The target is an exonuclease domain-containing protein from Gammaproteobacteria: MRKHPCPAIIDIEASGFGAHSYPIEIGAVNARGDRYCALIQPQPDWTHWSEQAQRIHGIARELALNSGKPARQVCAELNQFLGAITCYSDAWTHDSPWLTRLFFAGRTNPSFHLSPIELIASEDQLLCWDETKQRLQQQLAIRRHRASGDAYLIQQTYLATRQLANCPTKVAERRAAGKGL

The starting binder is an antibody Fv with heavy and light variable domains: VH: EVQLLESGGGLVQPGGSLRLSCAASGFTFSSREMSWVRQAPGKGLEWVSSISPSGGSTYYADSVKGRFTISRDNSKNTLYLQMNSLRAEDTAVYYCARHFGYLLEAPKGLDVWGQGTTVTVSS VL: QAVLTQPASLSASPGASASLTCTLRSGIHVQFLEIYWYQQKPGSPPQYLLRYNTDAHKQQGSGVPSRFSGSKDASANAGILLISGLQSEDEADYYCMIEFFDILVFGGGTKLTVL

Predicted complex (target, then binder):
């Protein structure tokens, strides 16, 4: 319950942030380590676009328009890939509404639930999360062409921080050294 | 004992201004997102505004955009709501509320509420 | 049109159970949301009761009795607050809330009467 052996993960790249933003790429990793990725064709009324967001994820709007899959197809593939499980996100406040927008556009009922990773990660795991994620990103050489790479990174970050949280001396050292409370 | 104490309510004419304050104690104020929620007499709860722990991000309900400004002073453990161009429909009890203390991308639930301060806008 | 819809009132007998619904507008999926529940007694501020995502991912507010529980009904696109073993002190207004794109949205509230 508080411990989860291998969580399924979703990660989303979007047109930007804000109430008019929309998903353009989705990556998922299941508990077995299988990966899914898809570029999503924007709906005609999905016109928001942030140049700063494009600079970060490297996806031009024209690529999503020309090569993305229809929303209905992506929804069906996600339901088949994930089934009736709970998936997790480390960017809940944005991934939840982006998934909602995708499934509304796809006119499809989701088979799975989305929960924040914070519900299964201990406070000690969260304290070292960002440092661990950055280290693993370098070690794993995450590839930009695989949208599932970031989802895999989040899954590995959960597992790695769980190992670190089992060492109380190291957690105490991090709390003492780094907080600026 | 976490406490939130609102002040600054009162009677004001339409078009007037008020500034609400919320004094926080018993927790690390600077680590928490904060909100204002209001309740008109005999009505339900309406979210008004939220502010990030640093004060760098602010959010507003459409009904108050351009008229209300949320701010915070982390050195004084105080949340503020500056209300300008007040209307009769702004008459309500205004509550200060604290969000759960998780990552910035975590769900924005409210776990602690103040006692409220009453704003009455009448001519 | 309203994002969250709650029945305006509900009555139940002491010792019975009350099931309070919070229905999402079409196009918003309860499977992707965390539902927060608040209790408000007359003359008092609201108080946090619980939050519910899945049976594995839920939290009871401090001091909230175990007879309060949350769930979801995906086929009805709704969050559910169940109060079992009703007591007279449970008479109150109950609000659900969600977050959507950096804003918080409350339901209209349900007045629970225990008779």
């Amino acid at each position: 319950m508080r411990k989860h052996p291998c969580p399924a993960i979703i990660d989303i790249e979007a047109s930007g942030f804000g109430a008019h933003s929309y998903p353009i790429e989705i990556g998922a990793v299941n508990a077995r380590g299988d990966r899914y990725c898809a570029l999503i064709q924007p709906q005609p009324d999905w016109t928001h676009w942030s140049e700063q967001a494009q600079r970060i994820h490297g996806i031009a709007r024209e690529l999503a328009l020309n090569s993305g899959k229809p929303a209905r197809q992506v929804c069906a593939e996600l339901n088949q890939f994930l089934g009736a499980i709970t998936c997790y996100s480390d960017a809940w406040t944005h991934d939840s509404p982006w998934l909602t927008r995708l499934f509304f556009a796809g006119r499809t009922n989701p088979s799975f639930h989305l929960s924040p990773i914070e519900l299964i990660a201990s406070e000690d795991q969260l304290l070292c999360w960002d440092e661990t994620k950055q280290r693993l990103q370098q070690q794993l050489a995450i590839r930009r062409h695989r949208a599932s790479g970031d989802a895999y990174l989040i899954q590995q970050t959960y597992l790695a921080t769980r190992q670190l949280a089992n060492c109380p001396t190291k957690v105490a050292e991090r709390r003492a050294a780094g907080k600026g409370l | 004992e976490v406490q939130l104490l609102e002040s600054g309510g009162g009677l004001v004419q339409p078009g007037g201004s008020l500034r609400l304050s919320c004094a926080a104690s018993g927790f690390t104020f600077s680590s928490r997102e904060m909100s204002w929620v209001r309740q008109a007499p005999g009505k339900g709860l309406e979210w008004v505004s939220s502010i990030s722990p640093s004060g760098g991000s602010t959010y507003y309900a459409d009904s108050v955009k351009g008229r209300f400004t949320i701010s915070r002073d982390n050195s004084k453990n105080t949340l503020y709501l500056q209300m300008n161009s007040l209307r009769a429909e702004d008459t309500a009890v205004y509550y200060c509320a604290r969000h759960f203390g998780y990552l910035l991308e975590a769900p924005k639930g409210l776990d602690v509420w103040g006692q409220g301060t009453t704003v009455t806008v009448s001519s | 049109q309203a994002v969250l819809t709650q029945p305006a009132s509900l009555s139940a007998s002491p010792g019975a159970s009350a099931s309070l619904t919070c229905t999402l507008r079409s196009g918003i999926h309860v499977q992707f949301l965390e539902i927060y529940w608040y209790q408000q007694k007359p003359g008092s501020p609201p108080q946090y009761l619980l939050r519910y995502n899945t049976d594995a991912h839920k939290q009871q507010g401090s001091g909230v009795p175990s007879r309060f529980s949350g769930s979801k009904d995906a086929s009805a696109n709704a969050g559910i607050l169940l109060i079992s073993g009703l007591q007279s002190e449970d008479e109150a207004d109950y609000y659900c809330m969600i977050e959507f794109f950096d804003i918080l949205v409350f339901g209209g509230g349900t007045k629970l009467t225990v008779l």

The target site spans a helical stretch from Trp92 to Phe104, strand residues including Thr86, Tyr88 and His113 to Pro116, and further helical surface from Ile117 to Asp130, with neighboring loops. Antibody residues are marked heavy or light and numbered sequentially along each chain. All structures and binding effects here come from computation, not measurement. The starting design, which has no reliably modelled placement on the target, serves as the current lead until a variant outranks it.

## Light Phe32Trp

How does light Phe32Trp stack up against the current lead on predicted binding? Behind it. The substitution enlarges an aromatic side chain in CDR-L1, but neither design docks convincingly, so contacts cannot explain the loss.

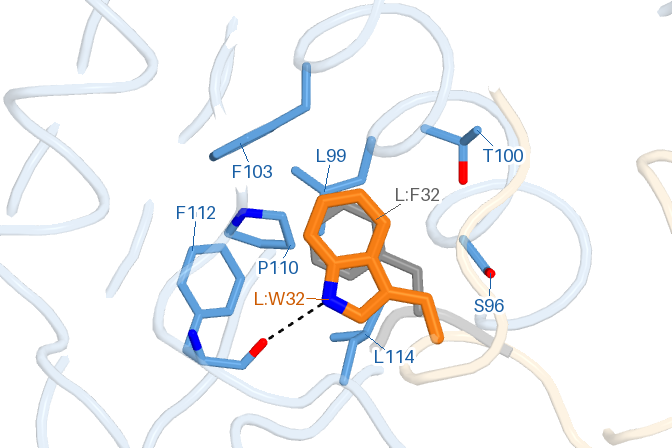
Light Phe32Trp, with the old side chain gray, the new one orange and target residues, including Leu99, Phe103 and Phe112, blue. Throughout, dashed lines are the polar contacts of just the one model drawn; the text follows the consensus of the predictions, so the two can differ.

## Light Asp102Asn

What would you expect from light Asp102Asn? Expect weaker binding, likely. This CDR-L3 substitution removes a negative charge while keeping nearly the same shape. With both placements uncertain, no particular interaction can be blamed.

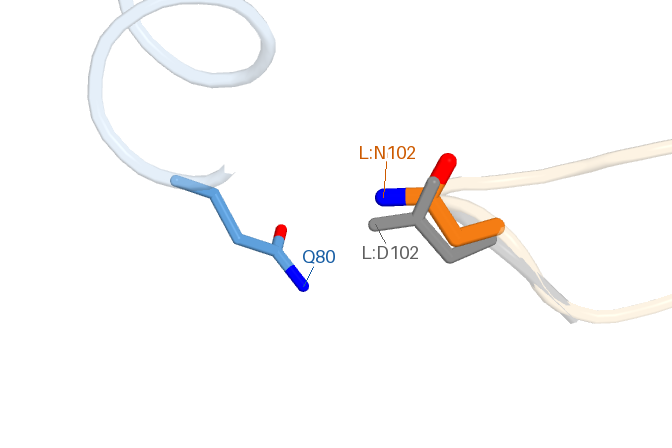
Light Asp102Asn near target Gln80, with the old binder overlaid on the new pose.

## Light Phe32Tyr

In what direction, if any, would light Phe32Tyr move binding? Downward, by prediction. Again there is no dependable pose to interpret. Tyrosine and tryptophan both add bulk and a polar group, so the position may prefer a plain hydrophobic ring.

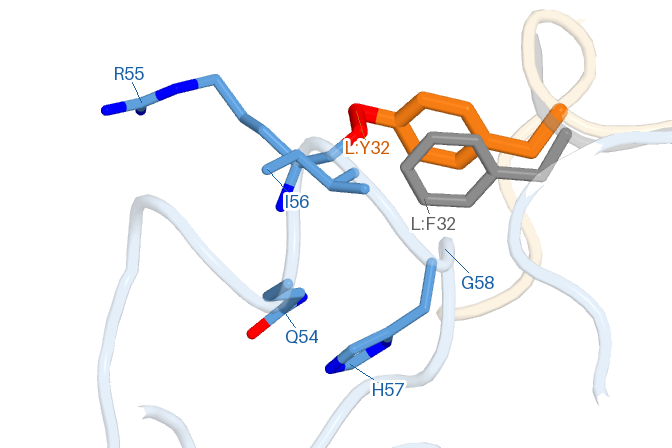
Light Phe32Tyr near target Gln54 to Gly58, with the old binder overlaid on the new pose.

## Light Asn53Arg + light Phe101Ile

How does light Asn53Arg + light Phe101Ile compare with the current lead? It falls behind in predicted binding. CDR-L2 gains a long, positive side chain while CDR-L3 loses a ring. Without a settled pose, and with both made together, their effects cannot be separated.

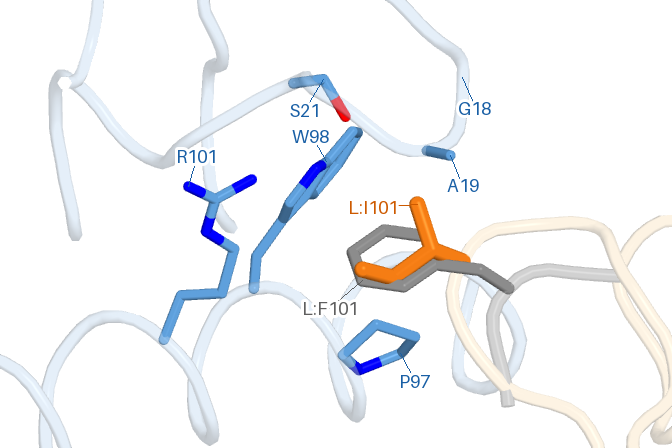
Light Phe101Ile with target Ala19, Pro97, Trp98 and Arg101.

## Light Phe101His

What should happen with light Phe101His? Binding is expected to weaken. Histidine keeps a flat ring but is smaller and more polar, hinting that a ring alone is not enough here. The docking remains too uncertain to say more.

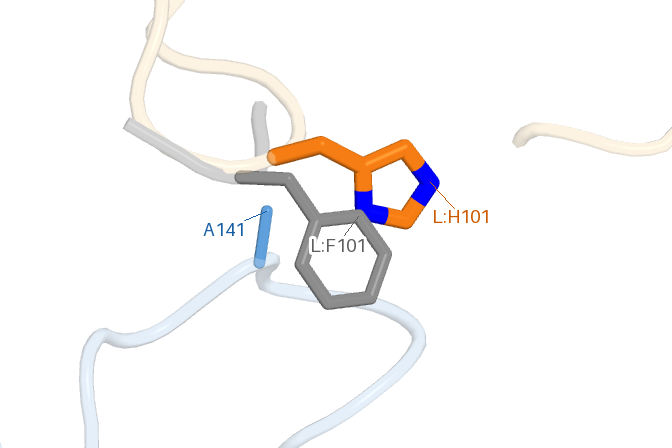
Light Phe101His near target Ala141, with the old binder overlaid on the new pose.

## Light His29Ile

Which way, if any, does light His29Ile move predicted binding? Sharply upward. The antibody now takes up a well-defined position, with light Ile29 in CDR-L1 resting against target Thr100. A branched hydrocarbon plausibly suits the threonine's methyl group better than a polar ring does. This variant becomes the current lead.

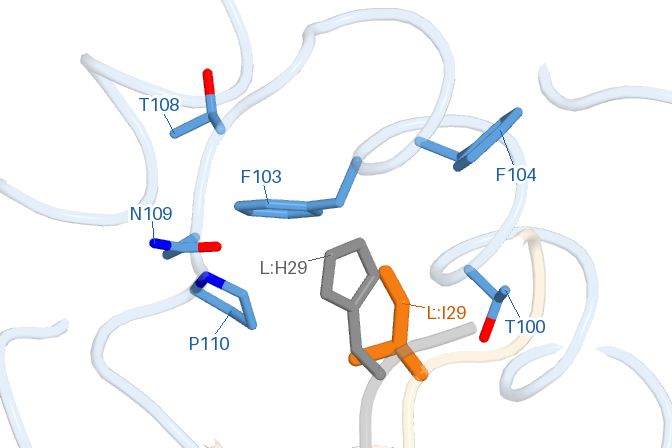
Light His29Ile with target Thr100, Phe103, Phe104 and Pro110.

## Light Arg51Asn

Where does light Arg51Asn stand against the current lead on predicted binding? Behind it. This framework arginine only grazes target Pro116 and Leu119, and asparagine makes no lasting contact. Light Ile29 gains target Pro110, but CDR-H3 loses ground: heavy Tyr102 leaves target Leu127, heavy Leu103 leaves target Trp129, and heavy Glu105 loses its backbone hydrogen bond with target Trp92. The arginine may therefore help position that loop, and it stays.

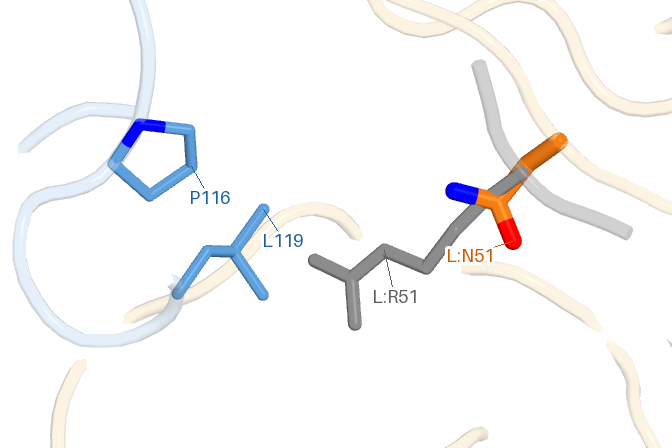
Light Arg51Asn with target Pro116 and Leu119.

## Light Asp102Gln

What would you expect from light Asp102Gln? Expect much weaker binding, likely. In the current lead the aspartate hydrogen-bonds to target His94, whereas the glutamine variant has no trustworthy placement at all. Since asparagine also fares poorly here, the charged carboxylate may be what matters, with glutamine's extra length a possible further burden.

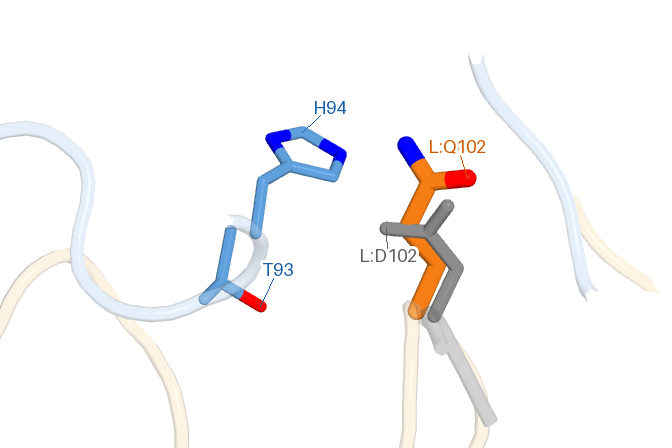
Light Asp102Gln with target Thr93 and His94, the variant overlaid on the earlier design's pose.

## Heavy Ala106Ser + light Glu99Gln

In what direction, if any, would heavy Ala106Ser + light Glu99Gln move binding? Upward, as modelled. Heavy Ala106 in CDR-H3 merely brushes target Thr93 and Glu118, while serine forms a backbone-mediated hydrogen bond with the former and also bonds to the latter. Light Gln99 in CDR-L3 keeps the glutamate's contact with target Trp92 and its hydrogen bond to target Thr93.

Among other shifts, light Phe101 gains target His94 and light Phe100 loses target Thr100. The added hydroxyl or the removed charge could be responsible, and both substitutions carry forward.

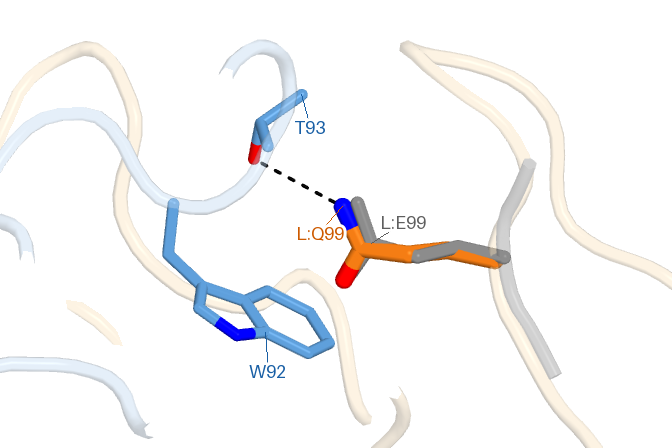
Light Glu99Gln with target Trp92 and Thr93.

## Heavy Glu105Trp

How does heavy Glu105Trp stack up on predicted binding? Roughly level with the current lead. Tryptophan gives up a hydrogen bond to target His94 but reaches target Phe17, while the backbone hydrogen bonds with target Trp92 and Thr93 persist. Reliance on the main chain may explain why this CDR-H3 position tolerates so different a residue. Glutamate is retained.

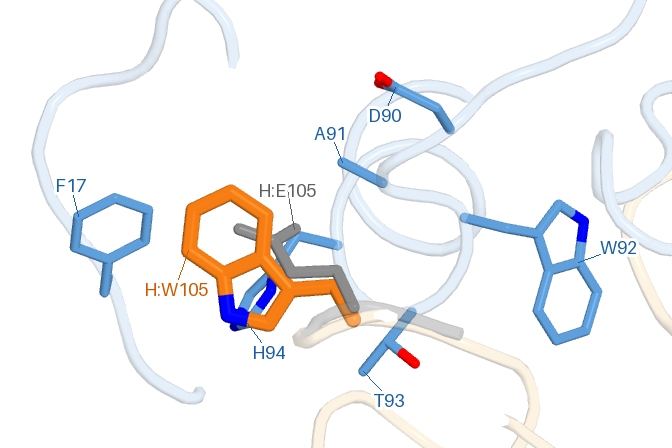
Heavy Glu105Trp with target Phe17 and Asp90 to His94.

## Light Thr54Leu

What would you anticipate from light Thr54Leu? Expect stronger binding, probably. Threonine in CDR-L2 touches target His113, and leucine extends that contact to target Thr86, suggesting that a longer nonpolar side chain covers these strands better. Light Gln31 gains a main-chain hydrogen bond with target Leu114, and light Phe32 settles against the same residue, although light His57 lets go of target Tyr88. The leucine joins the current lead.

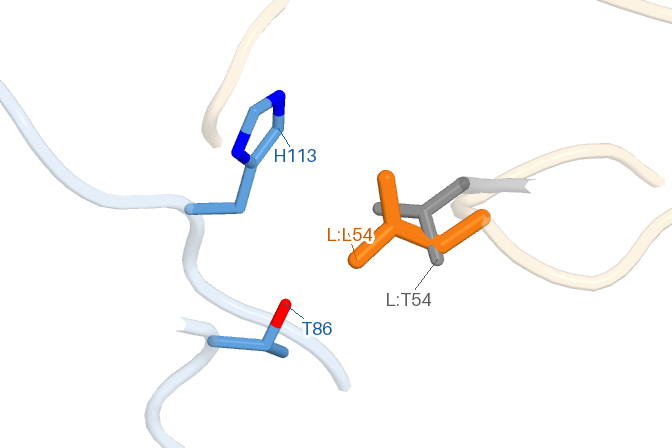
Light Thr54Leu with target Thr86 and His113.

## Heavy Leu103Thr

Which way, if any, would heavy Leu103Thr shift binding? It is predicted to stay about where it is. The leucine lies against target Leu126 and Trp129, and the smaller threonine holds no steady contact. However, neighboring heavy Leu104 takes up those partners along with target Glu118, which may offset the loss. The current lead is unchanged.

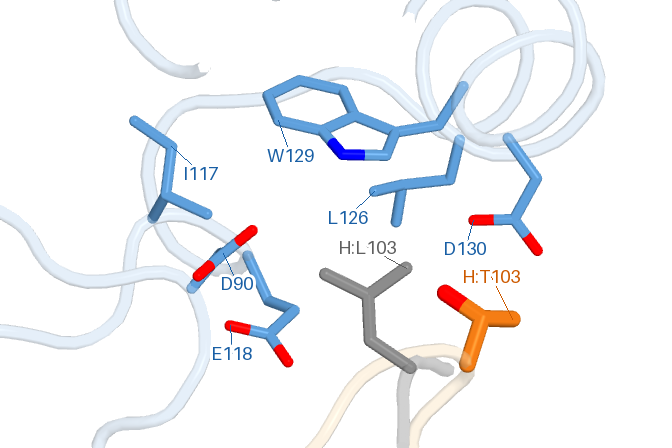
Heavy Leu103Thr with target Glu118, Leu126 and Trp129.

## Light Phe101Tyr

How does light Phe101Tyr compare with the current lead on predicted binding? Far behind it. Phenylalanine nestles among target Ala19, His94, Pro97, Trp98 and Arg101, of which tyrosine keeps only Ala19 and Pro97. Despite some new contacts elsewhere, hydrogen bonds from heavy Tyr102 to target Glu123 and from heavy Glu105 to target His94 also disappear. The pocket seems unable to accommodate the hydroxyl, and a dislike of polarity would fit the histidine result too.

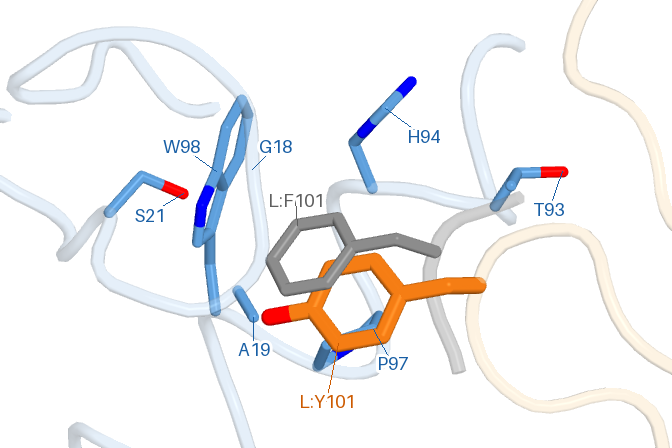
Light Phe101Tyr with target Ala19, His94, Pro97 and Trp98.

## Light Glu34Ile

What should follow from light Glu34Ile? Binding is expected to strengthen. Both side chains sit against target Trp92 and Pro116, so the likely benefit is replacing a charge in CDR-L1 with hydrocarbon beside these largely nonpolar rings. CDR-H3 also rearranges: heavy Leu103 gains target Leu127 and heavy Leu104 gains target Glu118 and Leu126, while heavy Tyr102 releases target Glu123 and Leu126. This variant takes over as the current lead.

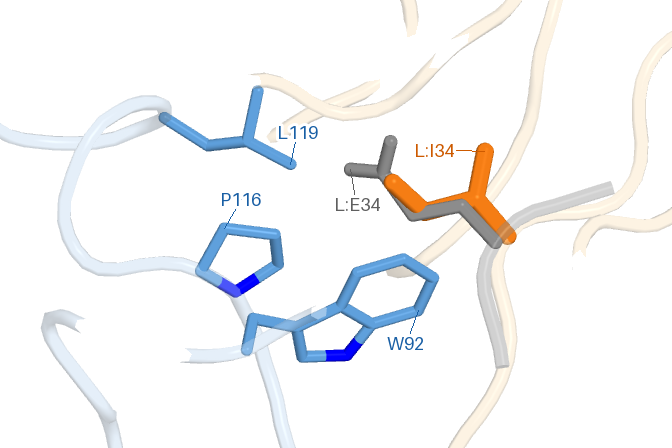
Light Glu34Ile with target Trp92, Pro116 and Leu119.

## Heavy Leu104His + light Gln31Thr

In what direction, if any, would heavy Leu104His + light Gln31Thr move predicted binding? Downward. Histidine forfeits the leucine's hold on target Glu118, Leu126 and Trp129, which heavy Leu103 partly takes over. In CDR-L1, threonine touches target Pro110 but lacks glutamine's contact with target His113 and its main-chain hydrogen bond with target Leu114. Either loss could account for the decline, and neither substitution is kept.

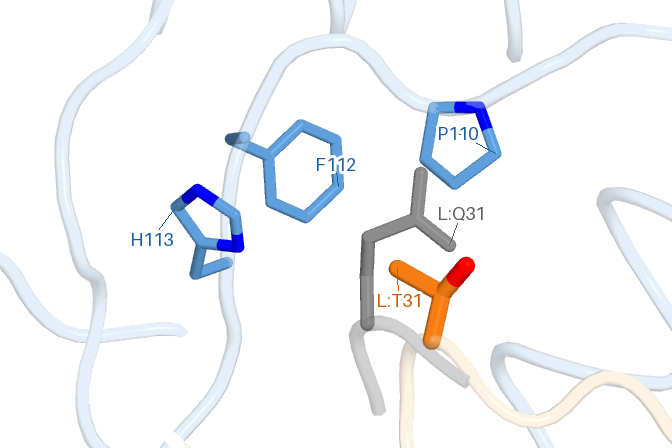
Light Gln31Thr with target Pro110, Phe112 and His113.

## Heavy Ser106Asn

Where does heavy Ser106Asn stand on predicted binding? About even with the current lead. In this background the serine only skims target Thr93 and Glu118, without its earlier hydrogen bonds. Asparagine sits more firmly against target Glu118, while heavy Glu105 loses touch with target Ala91. The position appears to accept either small polar residue, and serine remains.

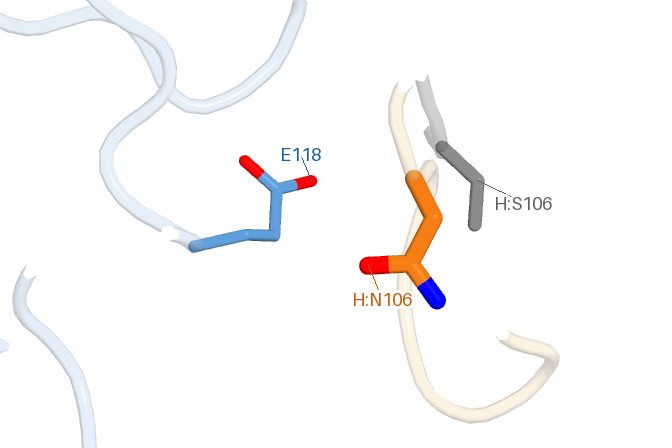
Heavy Ser106Asn with target Glu118.

## What this target wants

The best design overall is the light Glu34Ile variant, which also carries light His29Ile + light Thr54Leu + light Glu99Gln + heavy Ala106Ser. Its interface is confidently modelled, and it is predicted to bind far better than the start.

Its sequence is: VH: EVQLLESGGGLVQPGGSLRLSCAASGFTFSSREMSWVRQAPGKGLEWVSSISPSGGSTYYADSVKGRFTISRDNSKNTLYLQMNSLRAEDTAVYYCARHFGYLLESPKGLDVWGQGTTVTVSS VL: QAVLTQPASLSASPGASASLTCTLRSGIIVQFLIIYWYQQKPGSPPQYLLRYNLDAHKQQGSGVPSRFSGSKDASANAGILLISGLQSEDEADYYCMIQFFDILVFGGGTKLTVL

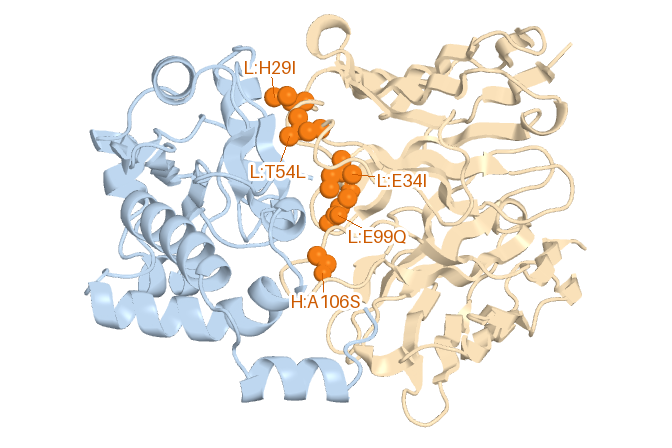
The whole final complex, with the target pale blue, the binder pale orange and side chains that differ from the start as orange spheres.

The predictions favor phenylalanine anchors on the light chain. Light Phe32 lies among target Leu99, Thr100, Phe103, Pro110, Phe112 and Leu114, and light Phe101 fills the pocket around target Pro97 and Trp98. Around them, aliphatic side chains are preferred: light Ile29 at target Thr100 and Pro110, light Ile34 at target Trp92 and Pro116, and light Leu54 at target Thr86 and His113. Heavy Leu103 and Leu104 cover the hydrophobic patch at target Leu126, Leu127 and Trp129.

Modelled hydrogen bonds complete the interface, joining light Gln31 to the target Leu114 backbone, light Asn53 and His57 to target Ser115, light Gln99 to target Thr93, and heavy Glu105 to target His94. The predictions also favor keeping light Asp102 and Arg51, although neither is a prominent contact in the final model. Heavy positions 103, 105 and 106 each tolerate an alternative.

The computed results argue most strongly against tyrosine at light 101 and glutamine at light 102. They also discourage larger or more polar rings at light 32, though that evidence comes from designs with uncertain placement.